# Mutating a nanobody against a TIGR03067 domain protein

The target is a TIGR03067 domain-containing protein from Opitutaceae, and the sequence shown may be just one domain of it.

Target sequence: MAAESVNDFEGDWSVVGGRLGGASIPLPETTLSICADAYVVTSETGRDTGKLVWGDADGPLTVDLIGTTGAHAGNTIKAIARVRGDVMQLCYTVDGSARPDGFDVASGTPVVTVRYRRVRANA

Starting nanobody: QVQLQESGGGLVQAGGSLRLSCTYSGQIGYIRILGWFRQAPGKERETVATIIESDGIAQYADAVKGRFTISRDNAKDTVYLEMNSLKPEDTAVYYCASGDITETGFVHPNWGQGTQVTVSS

Predicted structure:
Amino acid sequence: MAAESVNDFEGDWSVVGGRLGGASIPLPETTLSICADAYVVTSETGRDTGKLVWGDADGPLTVDLIGTTGAHAGNTIKAIARVRGDVMQLCYTVDGSARPDGFDVASGTPVVTVRYRRVRANA
Amino acid sequence: QVQLQESGGGLVQAGGSLRLSCTYSGQIGYIRILGWFRQAPGKERETVATIIESDGIAQYADAVKGRFTISRDNAKDTVYLEMNSLKPEDTAVYYCASGDITETGFVHPNWGQGTQVTVSS
């Protein structure tokens, strides 16, 4: 299966961990659902919806998460993303200014990395 | 909504010290990450230091390690940057920022207006 095809991101993804630079950070338990150019994030207490805009320049696959409803509404996360097996990684800067250059994030940088595991249909 | 206001910038001689303050207000979500960033003329904005509000774990850019200290005072809703052994290369507009993690796990960035620090040789 070719890495970084947009189709590889379809489906439901449960958060399994997050990092800021070199340090682990706590994240709420969420499910990210991706269908075509739309996403939904759900948690026990919240729900966000939005659109995905995929790009591909030199380097890793880029994606913008453009919030339409919920706490993220009106904001855009400019991220890079990849899938390896049943794990998806999403990286973006906490300051919103620029996309990270890659997934190997140096200590002391303001880059958030979120890891998700694919949710099976009868989980 | 998070609001951030910096103060304490100014002109200082090389080798000197300066303390920046940033007051913040507003409802935070699940967790808050506070930080200082800087932008010199003609350069991209860069990270100086970050601190996780809940546990106080700090991270620093290599260029400022050993000279700068980020800290917070939760009773005053204030984050500080203590800058020692200042160099002309530290001259920049310094921005306070937060990354608020919402109940759905996205990090929502918030920025202050910036405060000028000028280090003369």
């Amino acid at each position: 299966m070719a890495a970084e095809s947009v189709n590889d991101f379809e489906g439901d993804w449960s958060v399994v961990g997050g990092r800021l630079g070199g340090a682990s950070i706590p994240l709420p338990e969420t499910t990210l659902s991706i269908c075509a150019d739309a996403y939904v994030v759900t948690s026990e207490t919240g729900r966000d919806t939005g659109k995905l805009v995929w790009g591909d320049a030199d380097g890793p696959l880029t994606v913008d998460l453009i919030g339409t409803t919920g706490a993220h509404a009106g904001n855009t996360i400019k991220a890079i993303a990849r899938v390896r097996g049943d794990v998806m990684q999403l990286c973006y800067t906490v300051d919103g200014s620029a996309r990270p250059d890659g997934f190997d994030v140096a200590s002391g940088t303001p880059v958030v990395t979120v890891r998700y595991r694919r949710v099976r249909a009868n989980a | 909504q998070v609001q951030l206001q910096e103060s304490g910038g100014g002109l200082v001689q090389a080798g000197g010290s300066l303390r920046l303050s940033c007051t913040y207000s507003g409802q935070i979500g699940y967790i808050r990450i506070l930080g200082w960033f800087r932008q010199a003329p003609g350069k991209e904005r860069e990270t100086v230091a970050t601190i996780i509000e809940s546990d106080g774990i700090a991270q620093y850019a290599d260029a400022v390690k050993g000279r700068f200290t980020i800290s917070r005072d939760n009773a005053k809703d204030t984050v500080y940057l203590e800058m020692n052994s200042l160099k002309p290369e530290d001259t920049a507009v310094y921005y306070c920022a937060s990354g608020d993690i919402t109940e759905t796990g996205f990090v929502h960035p918030n920025w202050g207006q910036g405060t000028q620090v000028t280090v003369s040789s």

The site spans strand residues of the target, including Leu20, Tyr39, Val41, Asp48 and Tyr92, and loops carrying Pro26, His72, Val94 and Pro110. The nanobody meets it mainly through CDR3, with help from CDR1, CDR2 and the framework. Numbering is sequential along each chain, not an antibody scheme.

Every structure and effect on binding here is predicted by computer, not measured. Each candidate is built from and compared with the parent, the best design so far.

## E103H

With E103H in CDR3, the candidate ranks level with the parent. Histidine keeps glutamate's backbone hydrogen bond to target Ser43 and adds packing and a hydrogen bond with target Thr45. The extra contacts bring no net benefit, and the parent stays.

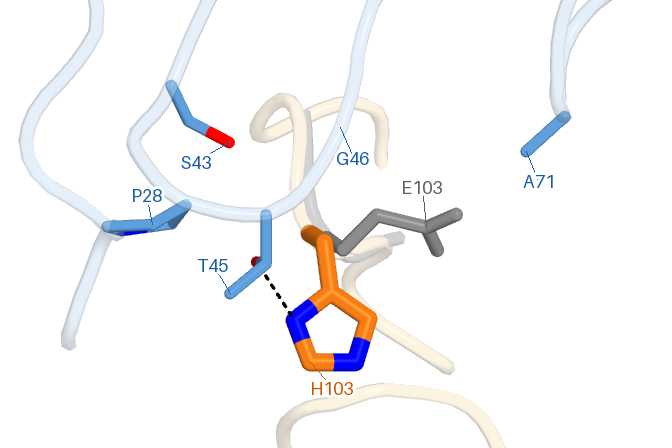
E103H near target Ser43 and Thr45, with the old side chain gray, the new one orange and target residues blue. The close-ups each come from a single predicted structure, whose polar contacts are dashed; the description keeps to bonds found in a majority of the models.

## V107A

V107A, also in CDR3, leaves predicted affinity about the same and is not kept. Alanine no longer reaches target Val112, but still touches target Tyr92 and Val94 and retains the backbone hydrogen bond to Tyr92. A smaller nonpolar group seems sufficient.

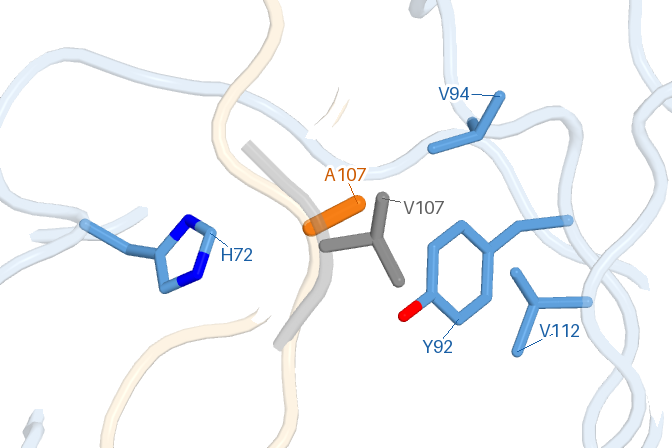
V107A beside target Tyr92, Val94 and Val112.

## G99I

G99I in CDR3 greatly improves the modelled interface and becomes the parent. Glycine grazes target Val94, and isoleucine only brushes target Leu20, so direct contact hardly explains the gain. Elsewhere, binder Ile33 moves from target Leu20 to Ile25, and binder Thr47 gains a backbone hydrogen bond with target Gly108. The branched side chain may steady the loop and reseat the nanobody.

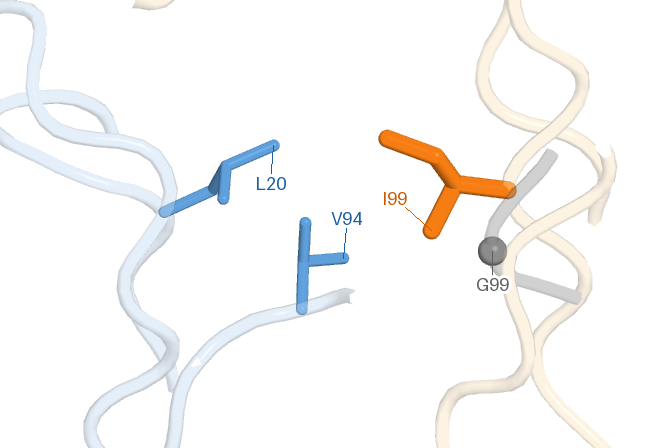
G99I with target Leu20 and Val94.

## I33D and Q59V

Pairing I33D in CDR1 with Q59V in CDR2 makes little difference to the ranking, and neither is retained. Aspartate gives up isoleucine's contact with target Ile25, while position 59 trades target Ala23 for Gly108. The pose shifts and binder Leu34 meets target Leu20, so gains may offset losses.

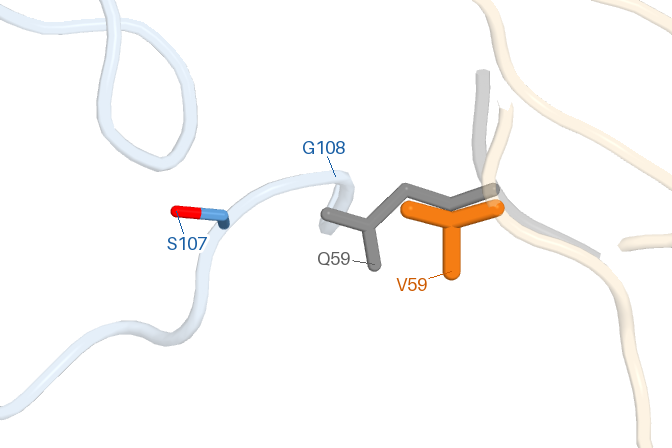
Q59V near target Ser107 and Gly108, with the old binder laid onto the new pose.

## Y30L and I99W

The candidate combining Y30L in CDR1 and I99W in CDR3 ranks lower and is dropped. Leucine loses tyrosine's contact with target Pro28. Tryptophan lies against target Leu20 and Val94, but the hydrogen bond between binder Thr47 and target Gly108 disappears. The missing ring at 30, the added bulk at 99, or both could be responsible.

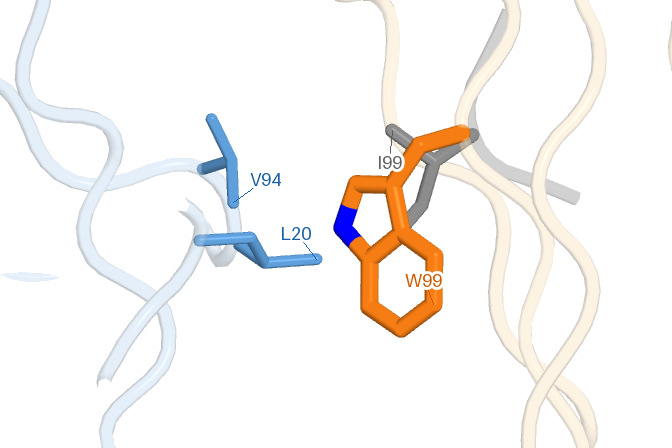
I99W with target Leu20 and Val94.

## Q59Y and E103R

Predicted affinity increases with Q59Y in CDR2 and E103R in CDR3, and both carry forward. Where glutamine touched target Ala23, tyrosine covers Gly22 too and hydrogen-bonds to target Ser107. Arginine keeps the backbone bond to target Ser43 but loses contact with Gly46. A flat ring suits small loop residues, and removing glutamate may help near target Asp48, but neither mutation is tested alone.

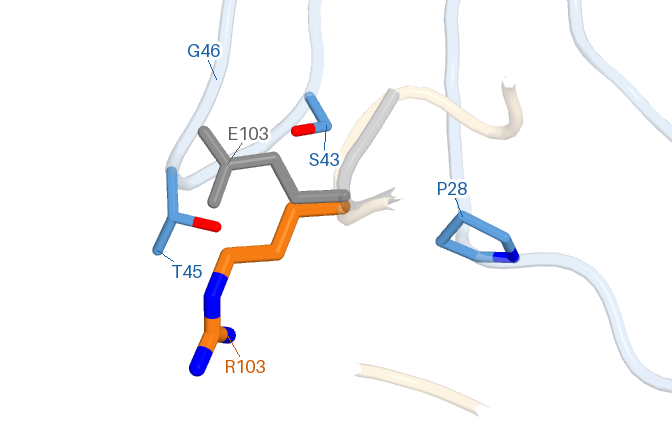
E103R near target Ser43, Thr45 and Gly46.

## G105S

G105S in CDR3 yields no clear change in the modelled interface, so glycine stays. Glycine only skims target Pro28 and Thr30, whereas serine hydrogen-bonds to Thr30 and the Pro28 backbone. A small polar group fits, though its bonds may only repay the cost of shedding water.

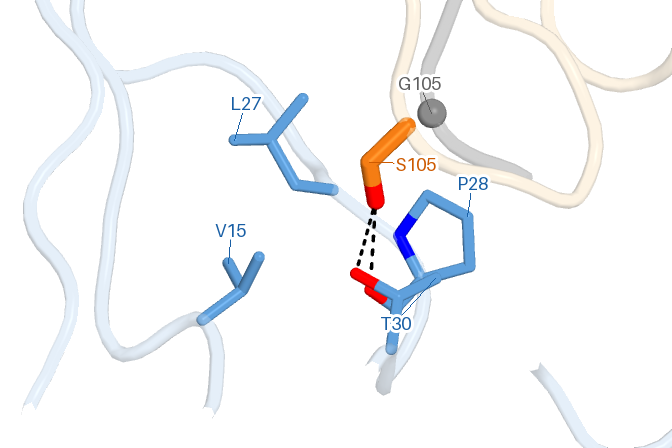
G105S beside target Pro28 and Thr30.

## P109G

With P109G in CDR3, the nanobody is expected to be a stronger binder, and it becomes the parent. Proline rests against target Val94 and Asp95, while glycine makes a backbone-to-backbone hydrogen bond with Val94. Glycine offers the amide hydrogen that proline lacks, and its flexibility probably lets the chains meet. Binder Ile101 also gains contact with target Ile25 and Pro26.

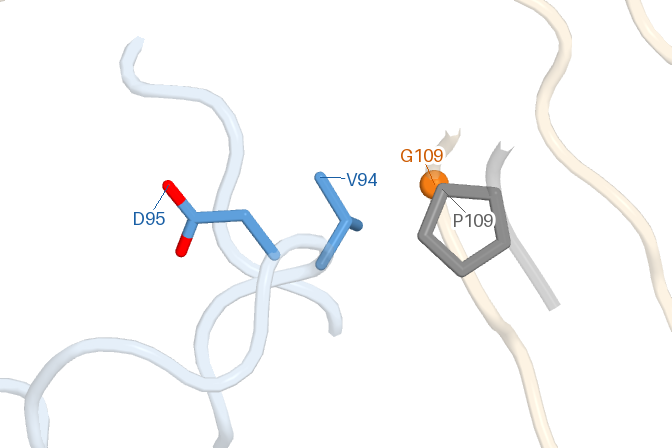
P109G with target Val94 and Asp95.

## R103Y

R103Y in CDR3 ranks alongside the parent and is not adopted. Tyrosine exchanges arginine's contact with target Thr45 for Gly46 and Ala71, and hydrogen-bonds to the Ala71 backbone. The backbone bond to target Ser43 persists, and a positive charge appears unnecessary.

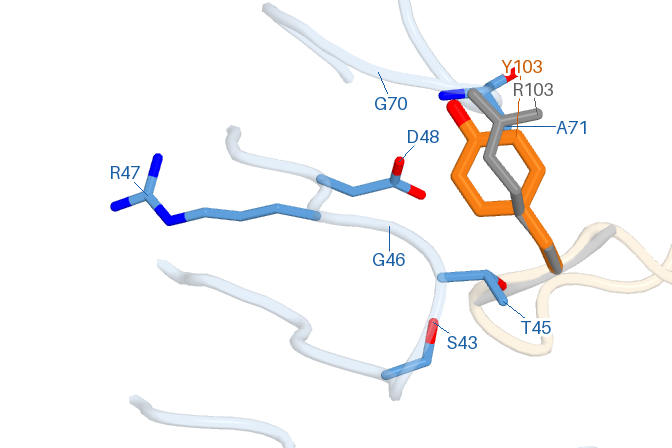
R103Y among target Ser43, Thr45, Gly46 and Ala71.

## G109L

Predicted affinity decreases with G109L in CDR3, so the parent stands. Leucine touches target Val94 but forfeits glycine's backbone bond to it, and binder Phe37 loses target Pro110. Leucine has an amide hydrogen too, which suggests that close approach also matters.

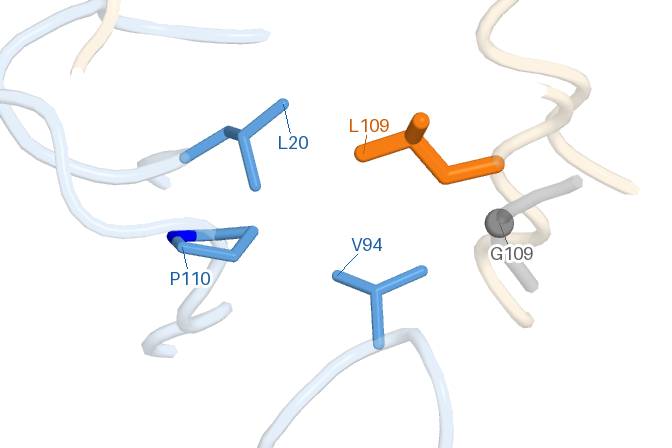
G109L near target Leu20, Val94 and Pro110.

## T102S

T102S in CDR3 has little effect on predicted affinity and is left behind. Threonine sits against target Ala71, while serine, a methyl group smaller, merely grazes target Pro28. The Ala71 contact seems dispensable.

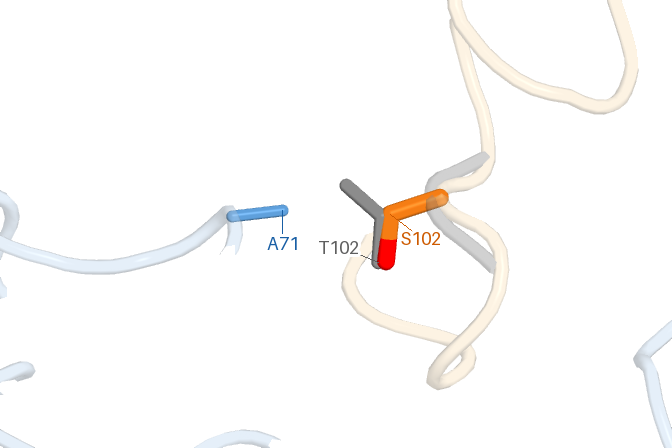
T102S near target Ala71.

## Y30F

After Y30F in CDR1, the modelled interface holds steady, and tyrosine stays. Both rings lie against target Pro28, a common pairing of aromatic and proline. The hydroxyl appears to add little.

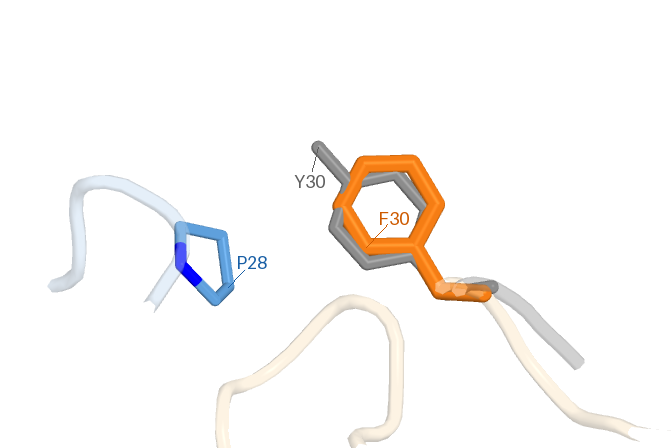
Y30F beside target Pro28.

## G105P and F106M

The modelled interface deteriorates sharply with G105P and F106M in CDR3, and both are discarded. Proline presses on target Leu90 and Tyr92, where glycine made only light contact nearby. Methionine keeps target Tyr39, Asp48, His72 and Ile77 but loses phenylalanine's reach to Val41 and Leu65. The pose shifts, and a new salt bridge from binder Arg103 to target Asp48 does not compensate. A stiffened loop or a less well filled pocket could explain the drop.

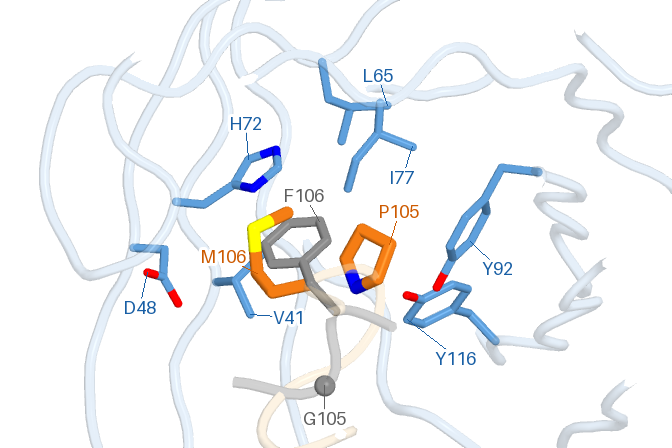
G105P and F106M among target Val41, Leu65, His72 and Tyr92.

## G105W

G105W alone, in CDR3, is expected to give a much weaker binder and is not kept. Unlike glycine, tryptophan packs widely, against target Val41, Leu65, Ile77, Leu90 and Tyr92. Binder Phe106 meanwhile loses Val41 and Leu65, so the new ring apparently crowds its neighbor out of part of the pocket.

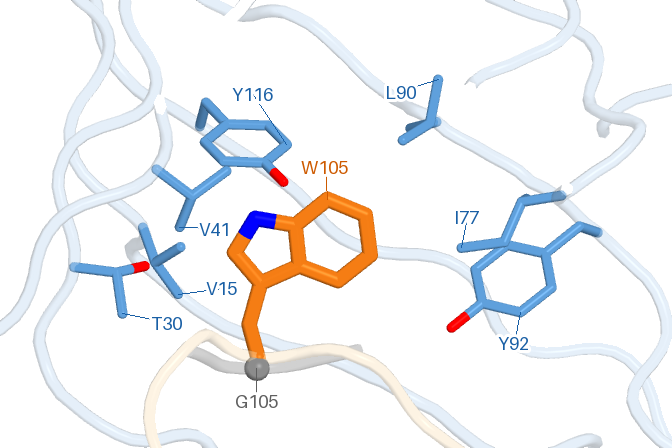
W105 from the G105W mutation among target Val41, Ile77, Leu90 and Tyr92.

## V107N

With V107N in CDR3, the candidate ranks far lower, and valine stays. Asparagine still touches and hydrogen-bonds to target Tyr92, but valine's backbone bond to it and contact with target Val112 are gone. Alanine also gave up Val112 without penalty in an earlier parent, so the likelier problems are the lost backbone bond and a polar amide in nonpolar surroundings.

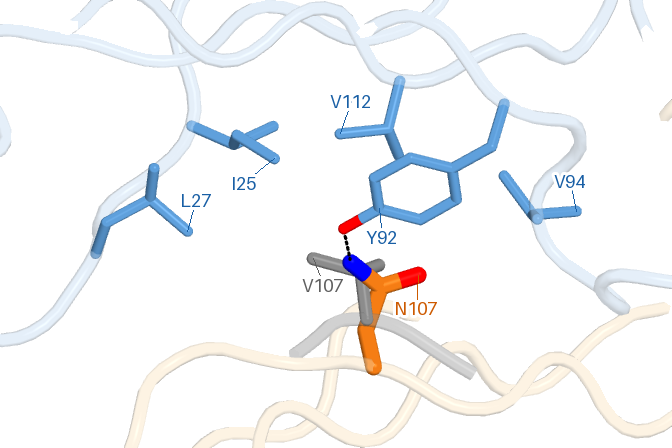
V107N beside target Tyr92, Val94 and Val112.

## I33E

I33E in CDR1 decreases predicted affinity and is set aside. Isoleucine packs against target Ile25, whereas glutamate only brushes Ile25 and Pro26, and binder Ile101 loses Ile25 too. A charge probably suits this nonpolar patch poorly, although aspartate was tolerated alongside Q59V in a shifted pose.

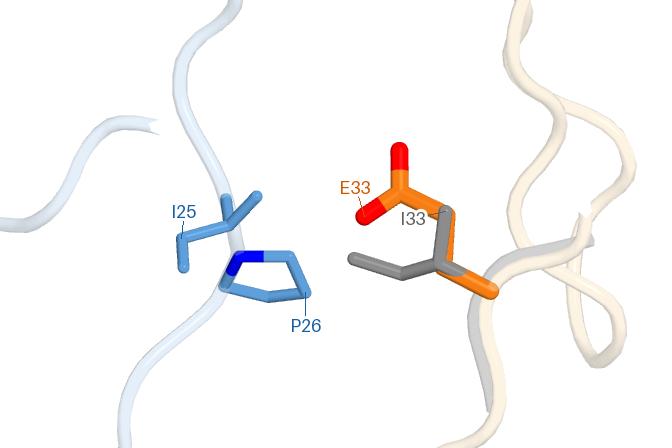
I33E near target Ile25 and Pro26.

## G109Y

The modelled interface deteriorates with G109Y in CDR3, leaving the parent in place. Tyrosine reaches target Leu20, Val94 and Val112 but, like leucine, loses the backbone bond to Val94. Added packing again seems a poor trade for that bond.

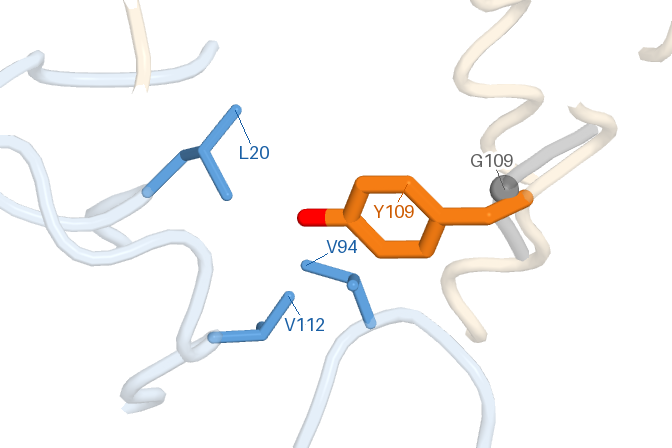
G109Y among target Leu20, Val94 and Val112.

## T50V and R103I

Predicted affinity decreases steeply with T50V in CDR2 and R103I in CDR3, and neither is kept. Valine, like threonine, only grazes target Ala23. Isoleucine retains the backbone bond to target Ser43 while swapping Thr45 for Gly46, and binder Ile101 loses target Pro26. These modest changes do not explain so large a drop, nor show which mutation causes it.

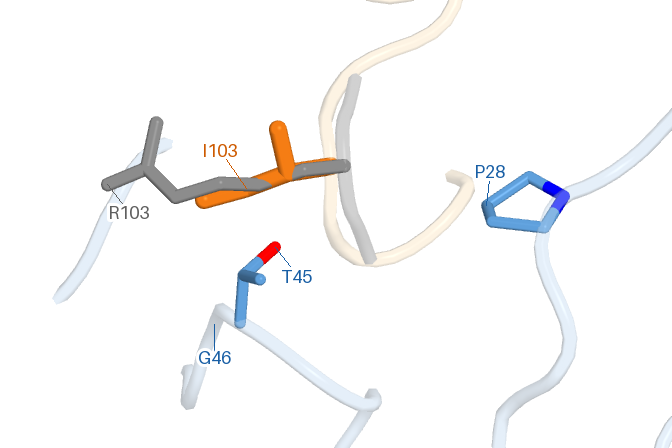
R103I near target Thr45 and Gly46.

## The final design

The best design carries Q59Y, G99I, E103R and P109G. It ranks far higher than the start, and its interface is predicted with confidence.

Final nanobody: QVQLQESGGGLVQAGGSLRLSCTYSGQIGYIRILGWFRQAPGKERETVATIIESDGIAYYADAVKGRFTISRDNAKDTVYLEMNSLKPEDTAVYYCASIDITRTGFVHGNWGQGTQVTVSS

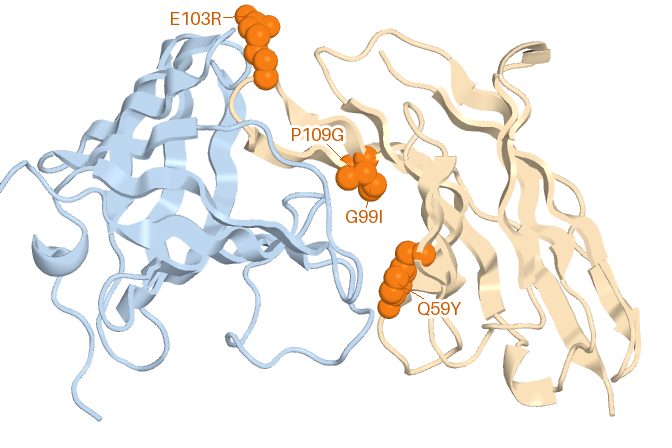
The whole final complex, with the target pale blue, the binder pale orange and side chains that differ from the start as orange spheres.

## What this target wants from a binder

The predictions favor a CDR3 that combines nonpolar packing with backbone hydrogen bonds. Binder Phe106 fills the pocket formed by target Tyr39, Val41, Leu65, His72 and Ile77, and binder Thr104 hydrogen-bonds to target Asp48, though neither is mutated alone. Binder positions 103, 107 and 109 make backbone bonds to target Ser43, Tyr92 and Val94, respectively. The models prefer isoleucine at 99, glycine or serine at 105, a small nonpolar residue at 107 and glycine at 109. Position 103 accepts several polar or aromatic side chains.

Around this core, the favored design covers the target loop from Gly22 to Pro28 with aromatic rings at binder positions 30 and 59 and isoleucines at 31, 33 and 101. Framework residues Phe37, Thr47 and Trp111 hold the region around target Gly108 and Pro110.

The predictions argue against tryptophan at binder position 105, bulk or proline at 109, asparagine at 107 and glutamate at 33. The pairs Y30L with I99W, G105P with F106M, and T50V with R103I are also disfavored. Extra contacts are a poor guide here, especially when they cost a backbone bond or displace a well-seated neighbor.